Scientist: The target is a tetratricopeptide repeat protein from Brachyspira, or possibly one domain of it: MIKNIFSKKKNNPQKNIKKMMKELQKNIEENENDLDSLYQLAMLEEKYGDFNDVLDKYEKLIKERYFADNDINEVEIYKKLEPAYSQLGDKEKSFKYSLLIEKAEPNNIYYAIKLGTMLGKEGKYKLACEYFNKVIVSKENIDIEEAKTLLYLFYD

The starting design is an 89-residue minibinder: MSKEEKQVRIILKAIGTFAKYAKQYFDLKDEKEELEEELEDSDDDDDKEEIEEEIEELEKQLEDLKKDVKGAFKEFFSNLKKLAKEAKQ

This is the structural model for those sequences.
């Protein structure tokens, strides 16, 4: 009976991810405007790390026009930033990114509802009505996955 | 109180009720998922039966909450329709 002399090493994806992040961090330290490395690091930190570490990186990438210059849908970045700022209690940035999303996606009823709600809580009733009136009225029912999406927009 | 203020206050109350029920639903759903993991890990037939009874009770509560979530959204939507009708006048 042949013993198995080759024990399988466990694949440790966290070790490989940490090595990749360390290399990307080194690239940024050598050139703070290595935006490709900055974006790759931000994506890895979003998936495997703490999303709060990512906010400043995404803000810099937007400021430097990285997403526009590489034909990356910037609205999808806004949709990552807005909930994070809302959860941190940064109402000013939550409102900023909510506006950018609603402007880019005028049929996105969830951000129209969120903007109307935020404005209504601040007593800006005419503006709140304008956003509530943008909600497409053909939808009378919500399924549970849509309810989850809408609830997520109201988490503080 | 202005017309807009009255309308917005009604809408805010309706979306608040929706958010309350939706949060309760997803909190209970998370609790059920934790129990399902505990059931999968259990070796004791008596413990399994107790966990299964808890899951069944949570499923009943989740079905009631799902109805409450959908009903609250319908009421919120009804108030949006009223706002849209009055804006045309």
């Amino acid at each position: 009976m042949i013993k198995n002399i080759f024990s399988k090493k466990k694949n440790n994806p966290q070790k490989n991810i940490k090595k990749m992040m360390k290399e990307l961090q080194k690239n940024i330290e050598e050139n703070e405007n290595d935006l490709d490395s900055l974006y790759q690091l931000a994506m890895l930190e979003e998936k495997y790390g703490d999303f709060n570490d990512v906010l400043d990186k995404y803000e810099k990438l937007i400021k430097e026009r990285y997403f526009a210059d590489n034909d990356i849908n910037e609205v999808e970045i806004y949709k990552k930033l807005e909930p994070a700022y809302s959860q941190l209690g940064d109402k000013e940035k939550s409102f900023k990114y909510s506006l950018l999303i609603e402007k880019a996606e005028p049929n996105n009823i969830y951000y129209a509802i969120k903007l109307g709600t935020m404005l209504g809580k601040e007593g800006k009733y005419k503006l709140a009505c304008e956003y509530f009136n943008k909600v497409i009225v053909s939808k009378e029912n919500i399924d549970i996955e849509e309810a989850k999406t809408l609830l997520y927009l109201f988490y503080d | 109180m202005s017309k807009e203020e009255k309308q917005v206050r009604i809408i805010l109350k309706a979306i608040g009720t929706f958010a309350k029920y939706a949060k309760q639903y997803f909190d209970l759903k998370d609790e059920k998922e934790e129990l399902e993991e505990e059931l999968e890990d259990s070796d004791d037939d008596d413990d399994k039966e107790e966990i299964e009874e808890e899951i069944e009770e949570l499923e009943k509560q989740l079905e009631d909450l799902k109805k409450d979530v959908k009903g609250a959204f319908k009421e919120f939507f009804s108030n949006l329709k009223k706002l849209a009708k009055e804006a045309k006048q």

How does it sit?

Colleague: Two binder helices lie against a largely helical, hydrophobic surface. On the first, V8, L12 and F18 meet the target's Y125, T117 and L150 respectively. On the second, F73 and F77 rest against the target's loop around E140, and L80 against its F132. Every target residue we discuss is numbered above 100, and every binder residue below. All the structures and binding outcomes here are computed, not measured.

Scientist: Would you keep the F18D candidate or drop it?

Colleague: Drop it; predicted binding suffers badly. F18, on the first helix, nestles against the target's I142, A147 and L150, whereas the aspartate version finds no reliable pose. Burying a charge in that greasy patch is probably too costly.

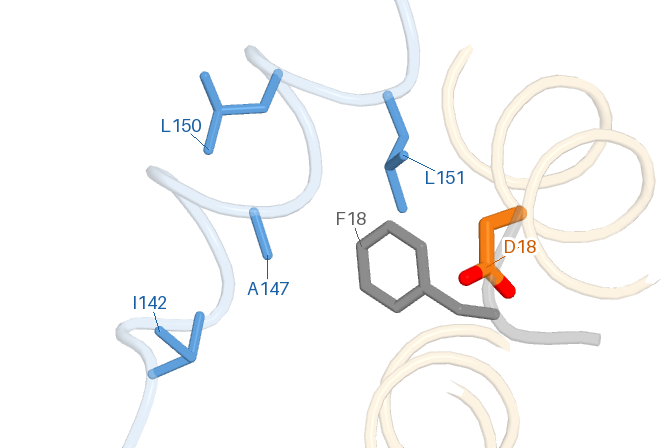
F18D beside target I142, A147, L150 and L151, with the old side chain gray, the new one orange and target residues blue. Only one of the repeated predictions is pictured each time, with dashes for its possible hydrogen bonds; the text counts only contacts that most of the models share.

Scientist: Does R9M with A22D reduce binding?

Colleague: Yes, predicted binding falls sharply, and the complex has no dependable arrangement. Both sit on the first helix, where R9 grazes the target's Y125 and A22 touches L151. Aspartate against leucine is a plausible culprit, but the swaps come together.

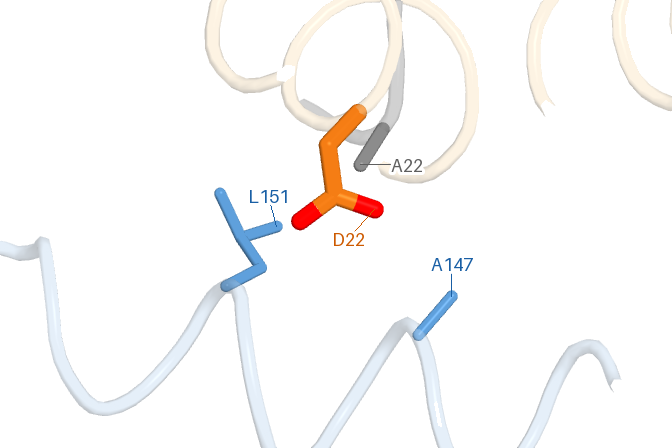
A22D laid onto the earlier design's pose, near target A147 and L151.

Scientist: Can L80Y with L83V be regarded as beneficial?

Colleague: No, it is predicted to be highly detrimental. On the second helix, L80 contacts the target's F132 and V135, and L83 its C129 and N133. With one enlarged and the other shortened, no trustworthy pose emerges, and blame can't be divided.

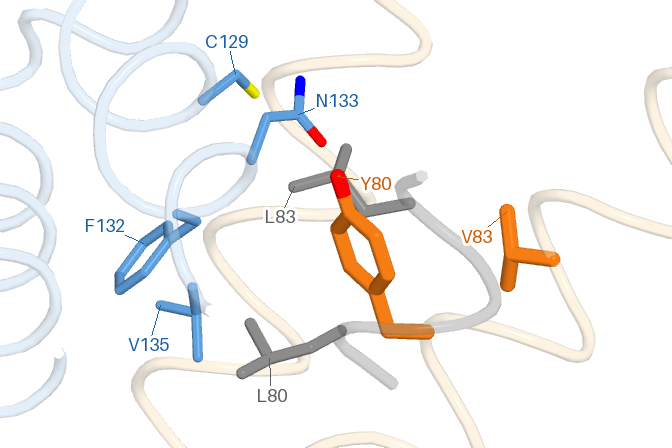
L80Y and L83V laid onto the earlier design's pose, near target C129, F132, N133 and V135.

Scientist: Would you keep L83P or drop it?

Colleague: Drop it; modelled binding weakens. The leucine's contacts with C129 and N133 go, and proline makes no lasting replacement. Lacking a backbone NH, it may also disturb the helix.

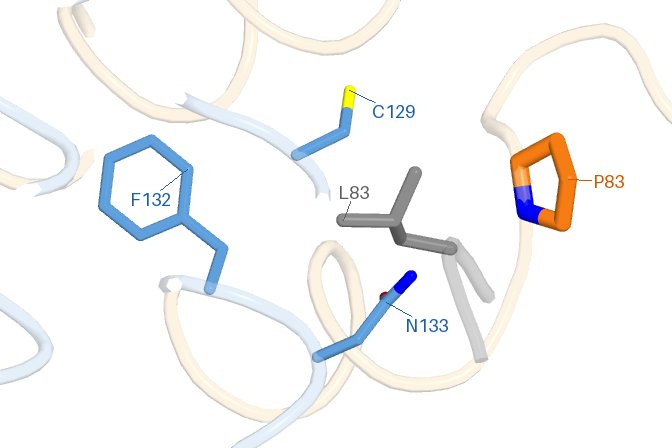
L83P with target C129, F132 and N133.

Scientist: Does F73W reduce binding?

Colleague: No, it increases predicted binding, so this becomes the incumbent, our best design so far. F73 lies against the target's E140, N141, I142 and L150. Tryptophan keeps the latter three and hydrogen-bonds to the backbone of K139 and E140. Its ring NH, which phenylalanine lacks, probably suits a loop with available carbonyls.

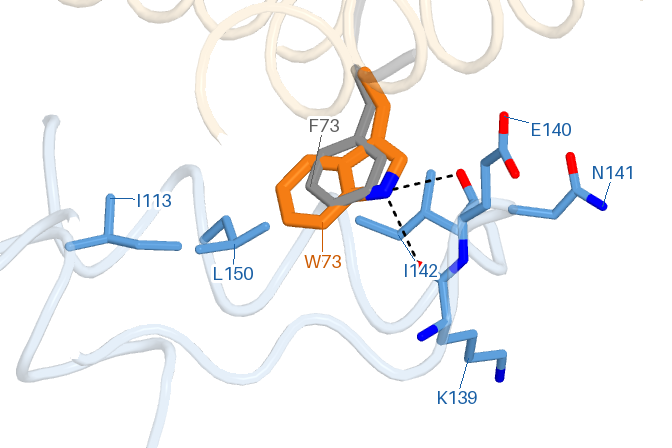
F73W with target I113, K139, E140, N141, I142 and L150.

Scientist: Can K66A be regarded as beneficial?

Colleague: No, it is predicted to be inconsequential, and the incumbent stays. K66, on the second helix, leans on the target's I144, which alanine only brushes. That contact seems dispensable.

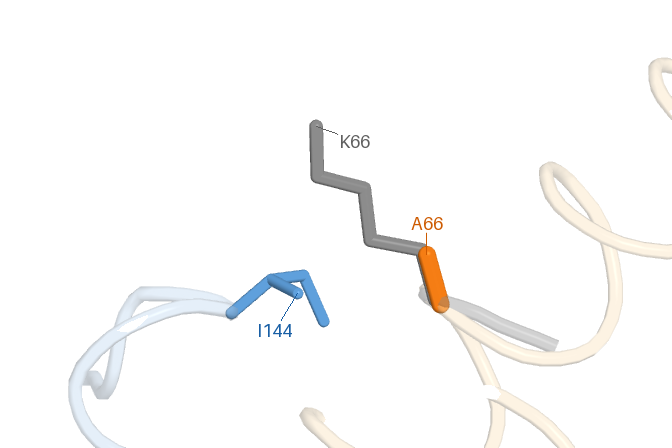
K66A with target I144.

Scientist: Keep L80V or drop it?

Colleague: Keep it; predicted binding improves, giving a new incumbent. Valine trades leucine's contact with F132 for I136 while retaining V135. Meanwhile the binder's F76 gains F132 and V135, and F77 gains S138. The smaller side chain may let those neighbouring rings settle closer.

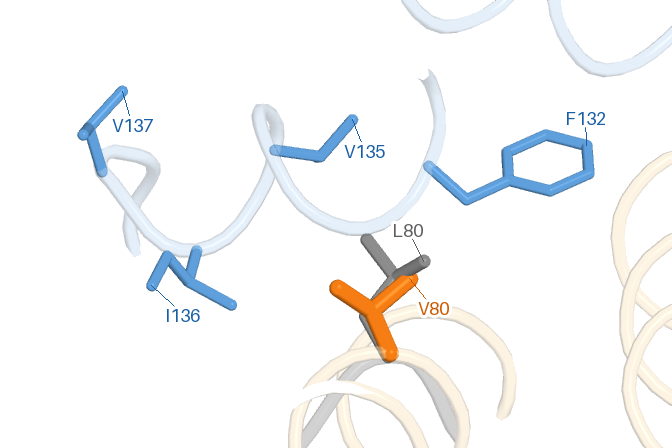
L80V with target F132, V135, I136 and V137.

Scientist: Does Y25H with V69A reduce binding?

Colleague: Yes, in the prediction it does. Y25 and V69 meet the target's I144 from opposite binder helices. Histidine still touches it, but alanine hardly reaches. Other contacts shuffle, with F18 losing L150 and A19 gaining F154. Thinner hydrophobic cover around I144 could be responsible, though neither swap is isolated.

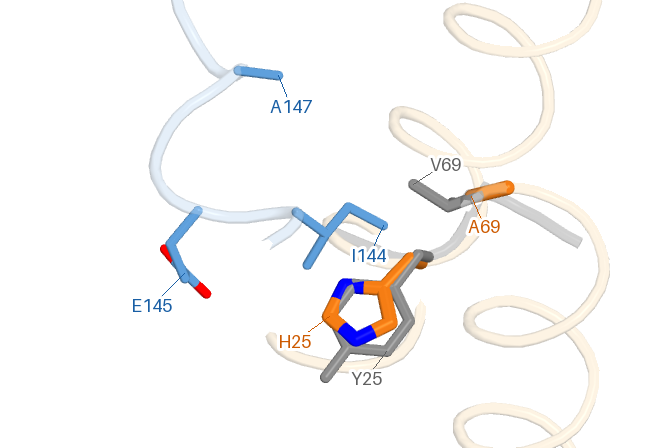
Y25H and V69A with target I144, E145 and A147.

Scientist: Can E5D, I15V and V80E together be regarded as beneficial?

Colleague: No, they are predicted to be very detrimental, leaving the pose uncertain. In the incumbent, E5 touches the target's Y125, I15 its F132 and F154, and V80 its V135 and I136. I suspect the charge at hydrophobic position 80, but the two shortened side chains could contribute.

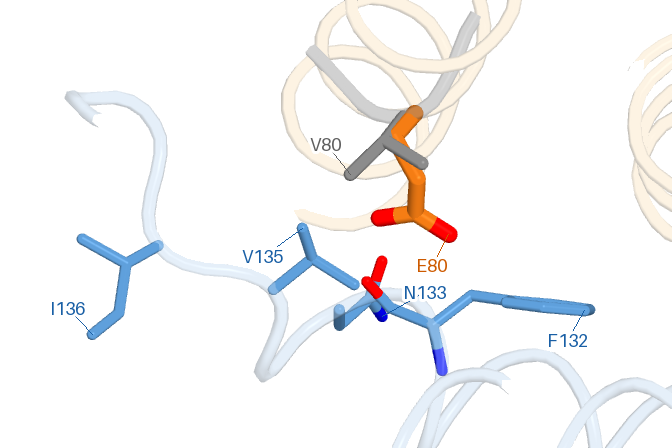
V80E with target F132, N133, V135 and I136.

Scientist: Would you keep the candidate with L12M, A19L and A84V?

Colleague: Keep it; modelled binding improves, and it takes over as incumbent. Methionine retains the target's T117 and G120 and adds F132. A19 scarcely reaches L151, whereas leucine engages L150, L151 and F154. V84, late in the second helix, adds N133 to alanine's contact with I136. Fuller packing plausibly outweighs losses such as W73's hydrogen bond to E140, but the credit belongs to the set.

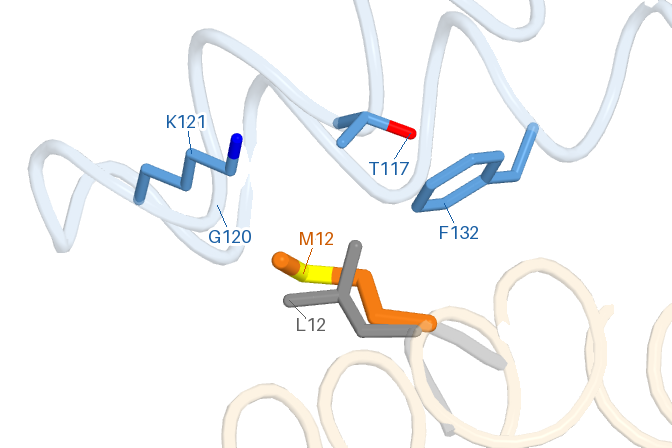
L12M with target T117, G120, K121 and F132.

Scientist: Does V80M reduce binding?

Colleague: Yes, by a large margin in the prediction. Methionine keeps V135 but exchanges I136 for F132, as leucine had it. The binder's M12 and I15 both lose F132, and M12 also loses T117. The longer chain may be crowding the first helix away.

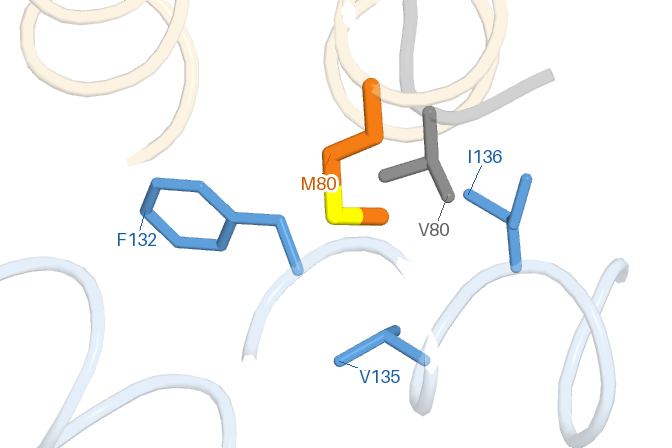
V80M with target F132, V135 and I136.

Scientist: Can V8F be regarded as beneficial?

Colleague: No, predicted binding is much poorer. Valine fits against the target's Y125, A128 and F132. Phenylalanine gives up A128 and spreads to T117, G120 and K121, while the binder's E4 loses K126 and C129, and E5 its hydrogen bond to Y125. The ring reaches further but probably props up the helix's end.

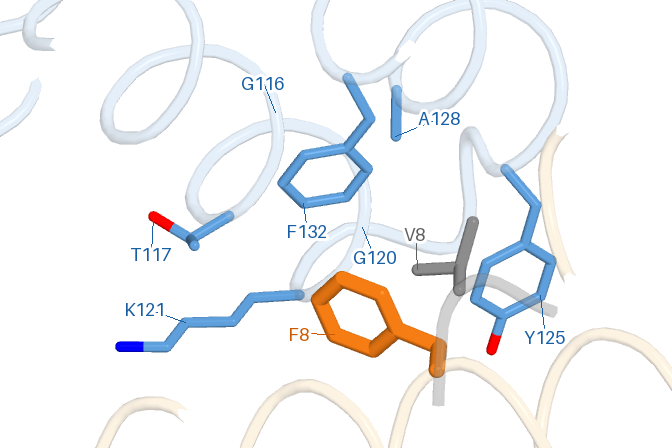
V8F with target G116, T117, G120, K121, Y125, A128 and F132.

Scientist: Keep E4P with I15L, or drop it?

Colleague: Keep it; predicted binding improves, making this the incumbent. P4 retains glutamate's contacts with the target's Y125 and K126 but loses C129. L15 keeps I113 and shifts from F132 to F154, and the binder's K74 gains E140. Proline is often comfortable in a helix's first turn, but these mixed changes don't clearly explain the gain or assign it to either swap.

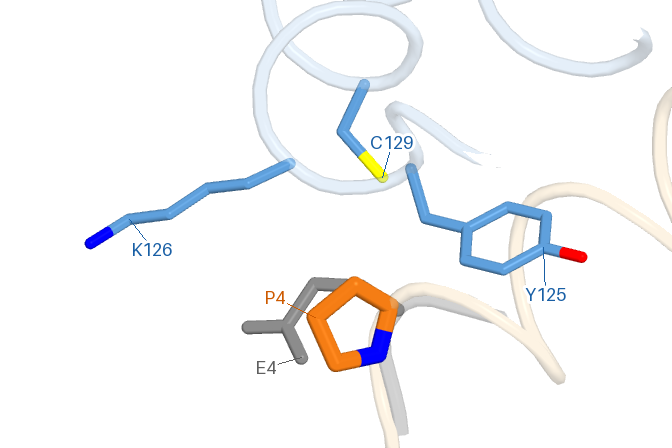
E4P with target Y125, K126 and C129.

Scientist: Does R9Y reduce binding?

Colleague: No, predicted binding holds, and the incumbent stands. R9 now hydrogen-bonds to the target's Y125, while tyrosine makes no consistent contact. A salt bridge from the binder's K81 to E140 appears and might compensate.

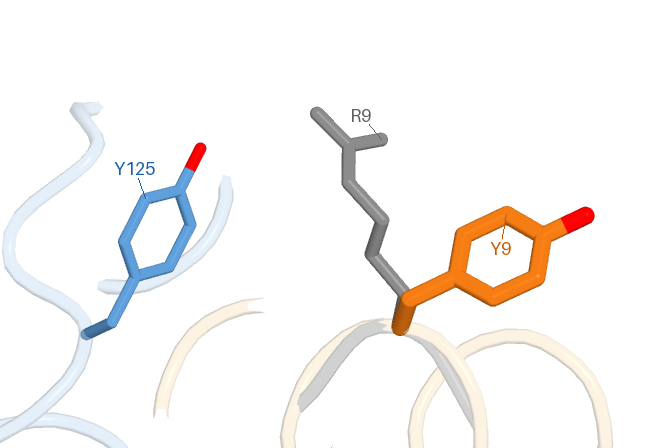
R9Y with target Y125.

Scientist: Can R9K be regarded as beneficial?

Colleague: No, the predicted effect is negligible, so arginine stays. Lysine keeps the charge but only skims Y125. With both replacements tolerated, that hydrogen bond appears to matter little.

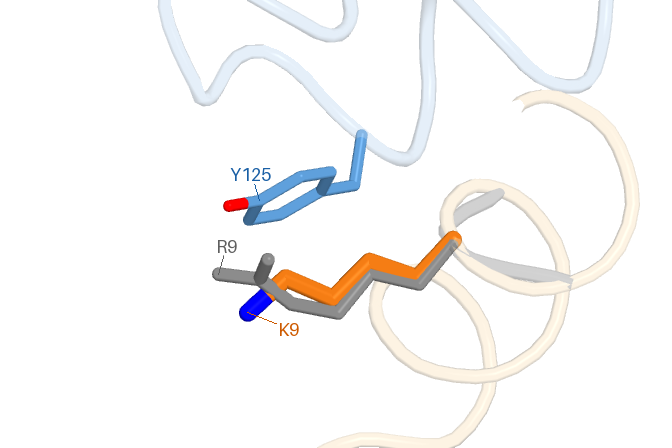
R9K with target Y125.

Scientist: Would you keep Y25F or drop it?

Colleague: Either way; modelled binding doesn't shift, and the incumbent remains. Both rings rest on the target's I144, although K66 loses its contact there. The hydroxyl seems unnecessary.

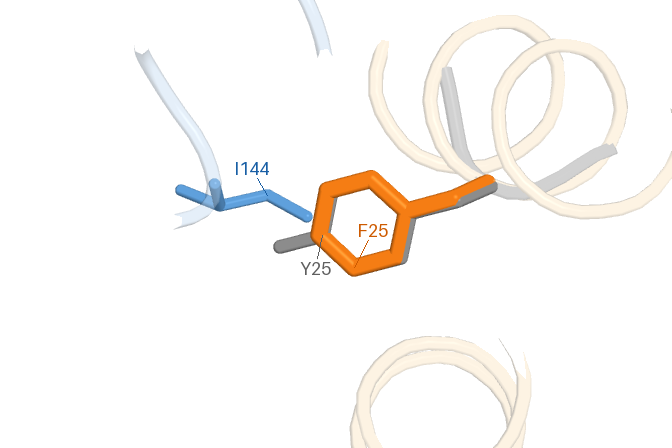
Y25F with target I144.

Scientist: Does V80Y reduce binding?

Colleague: Yes, predicted binding drops steeply. Where valine touches V135, tyrosine reaches the target's I113, F132 and V137 and hydrogen-bonds to the backbone of F132 and V135. Yet the binder's V8 loses A128, M12 loses F132 and F26 loses L151. As with methionine, bulk here seems to unsettle the first helix despite some new contacts.

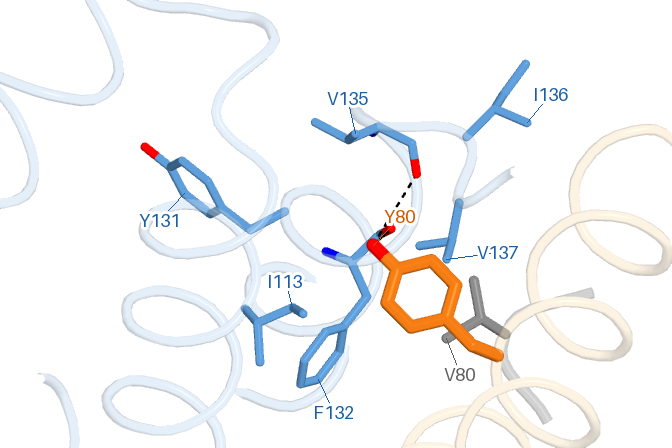
V80Y with target I113, Y131, F132, V135, I136 and V137.

Scientist: Which design comes out best overall?

Colleague: The one carrying E4P, L12M, I15L, A19L, F73W, L80V and A84V. It has a confidently modelled interface and far better predicted binding than the start. Its sequence is: MSKPEKQVRIIMKALGTFLKYAKQYFDLKDEKEELEEELEDSDDDDDKEEIEEEIEELEKQLEDLKKDVKGAWKEFFSNVKKLVKEAKQ

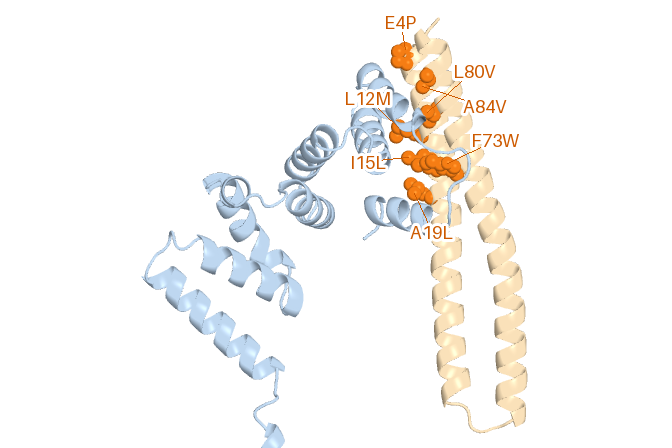
The whole final complex, with the target pale blue, the binder pale orange and side chains that differ from the start as orange spheres.

Scientist: So what does this target want from a binder?

Colleague: The predictions favor closely fitted hydrophobic side chains on both helices. On the first, that means a small valine at 8 against the target's Y125 and A128, and phenylalanine at 18 against I142, A147 and L150. M12, L15 and L19 cover the surface from T117 to F154, though each is supported only in combination, as are P4 and V84.

On the second, they favor tryptophan at 73, bonding to the target's loop backbone, with F76 and F77 alongside, compact valine at 80 against V135, and leucine retained at 83. Hydrophobic cover of the target's I144 from positions 25 and 69 looks worth preserving, while 9 and 66 allow some freedom.

They disfavor bulk at 8 or 80, proline at 83 and aspartate at 18, and probably acidic residues at 22 and 80 too. Extra contacts for one side chain appear to be a poor bargain when they unseat its neighbours.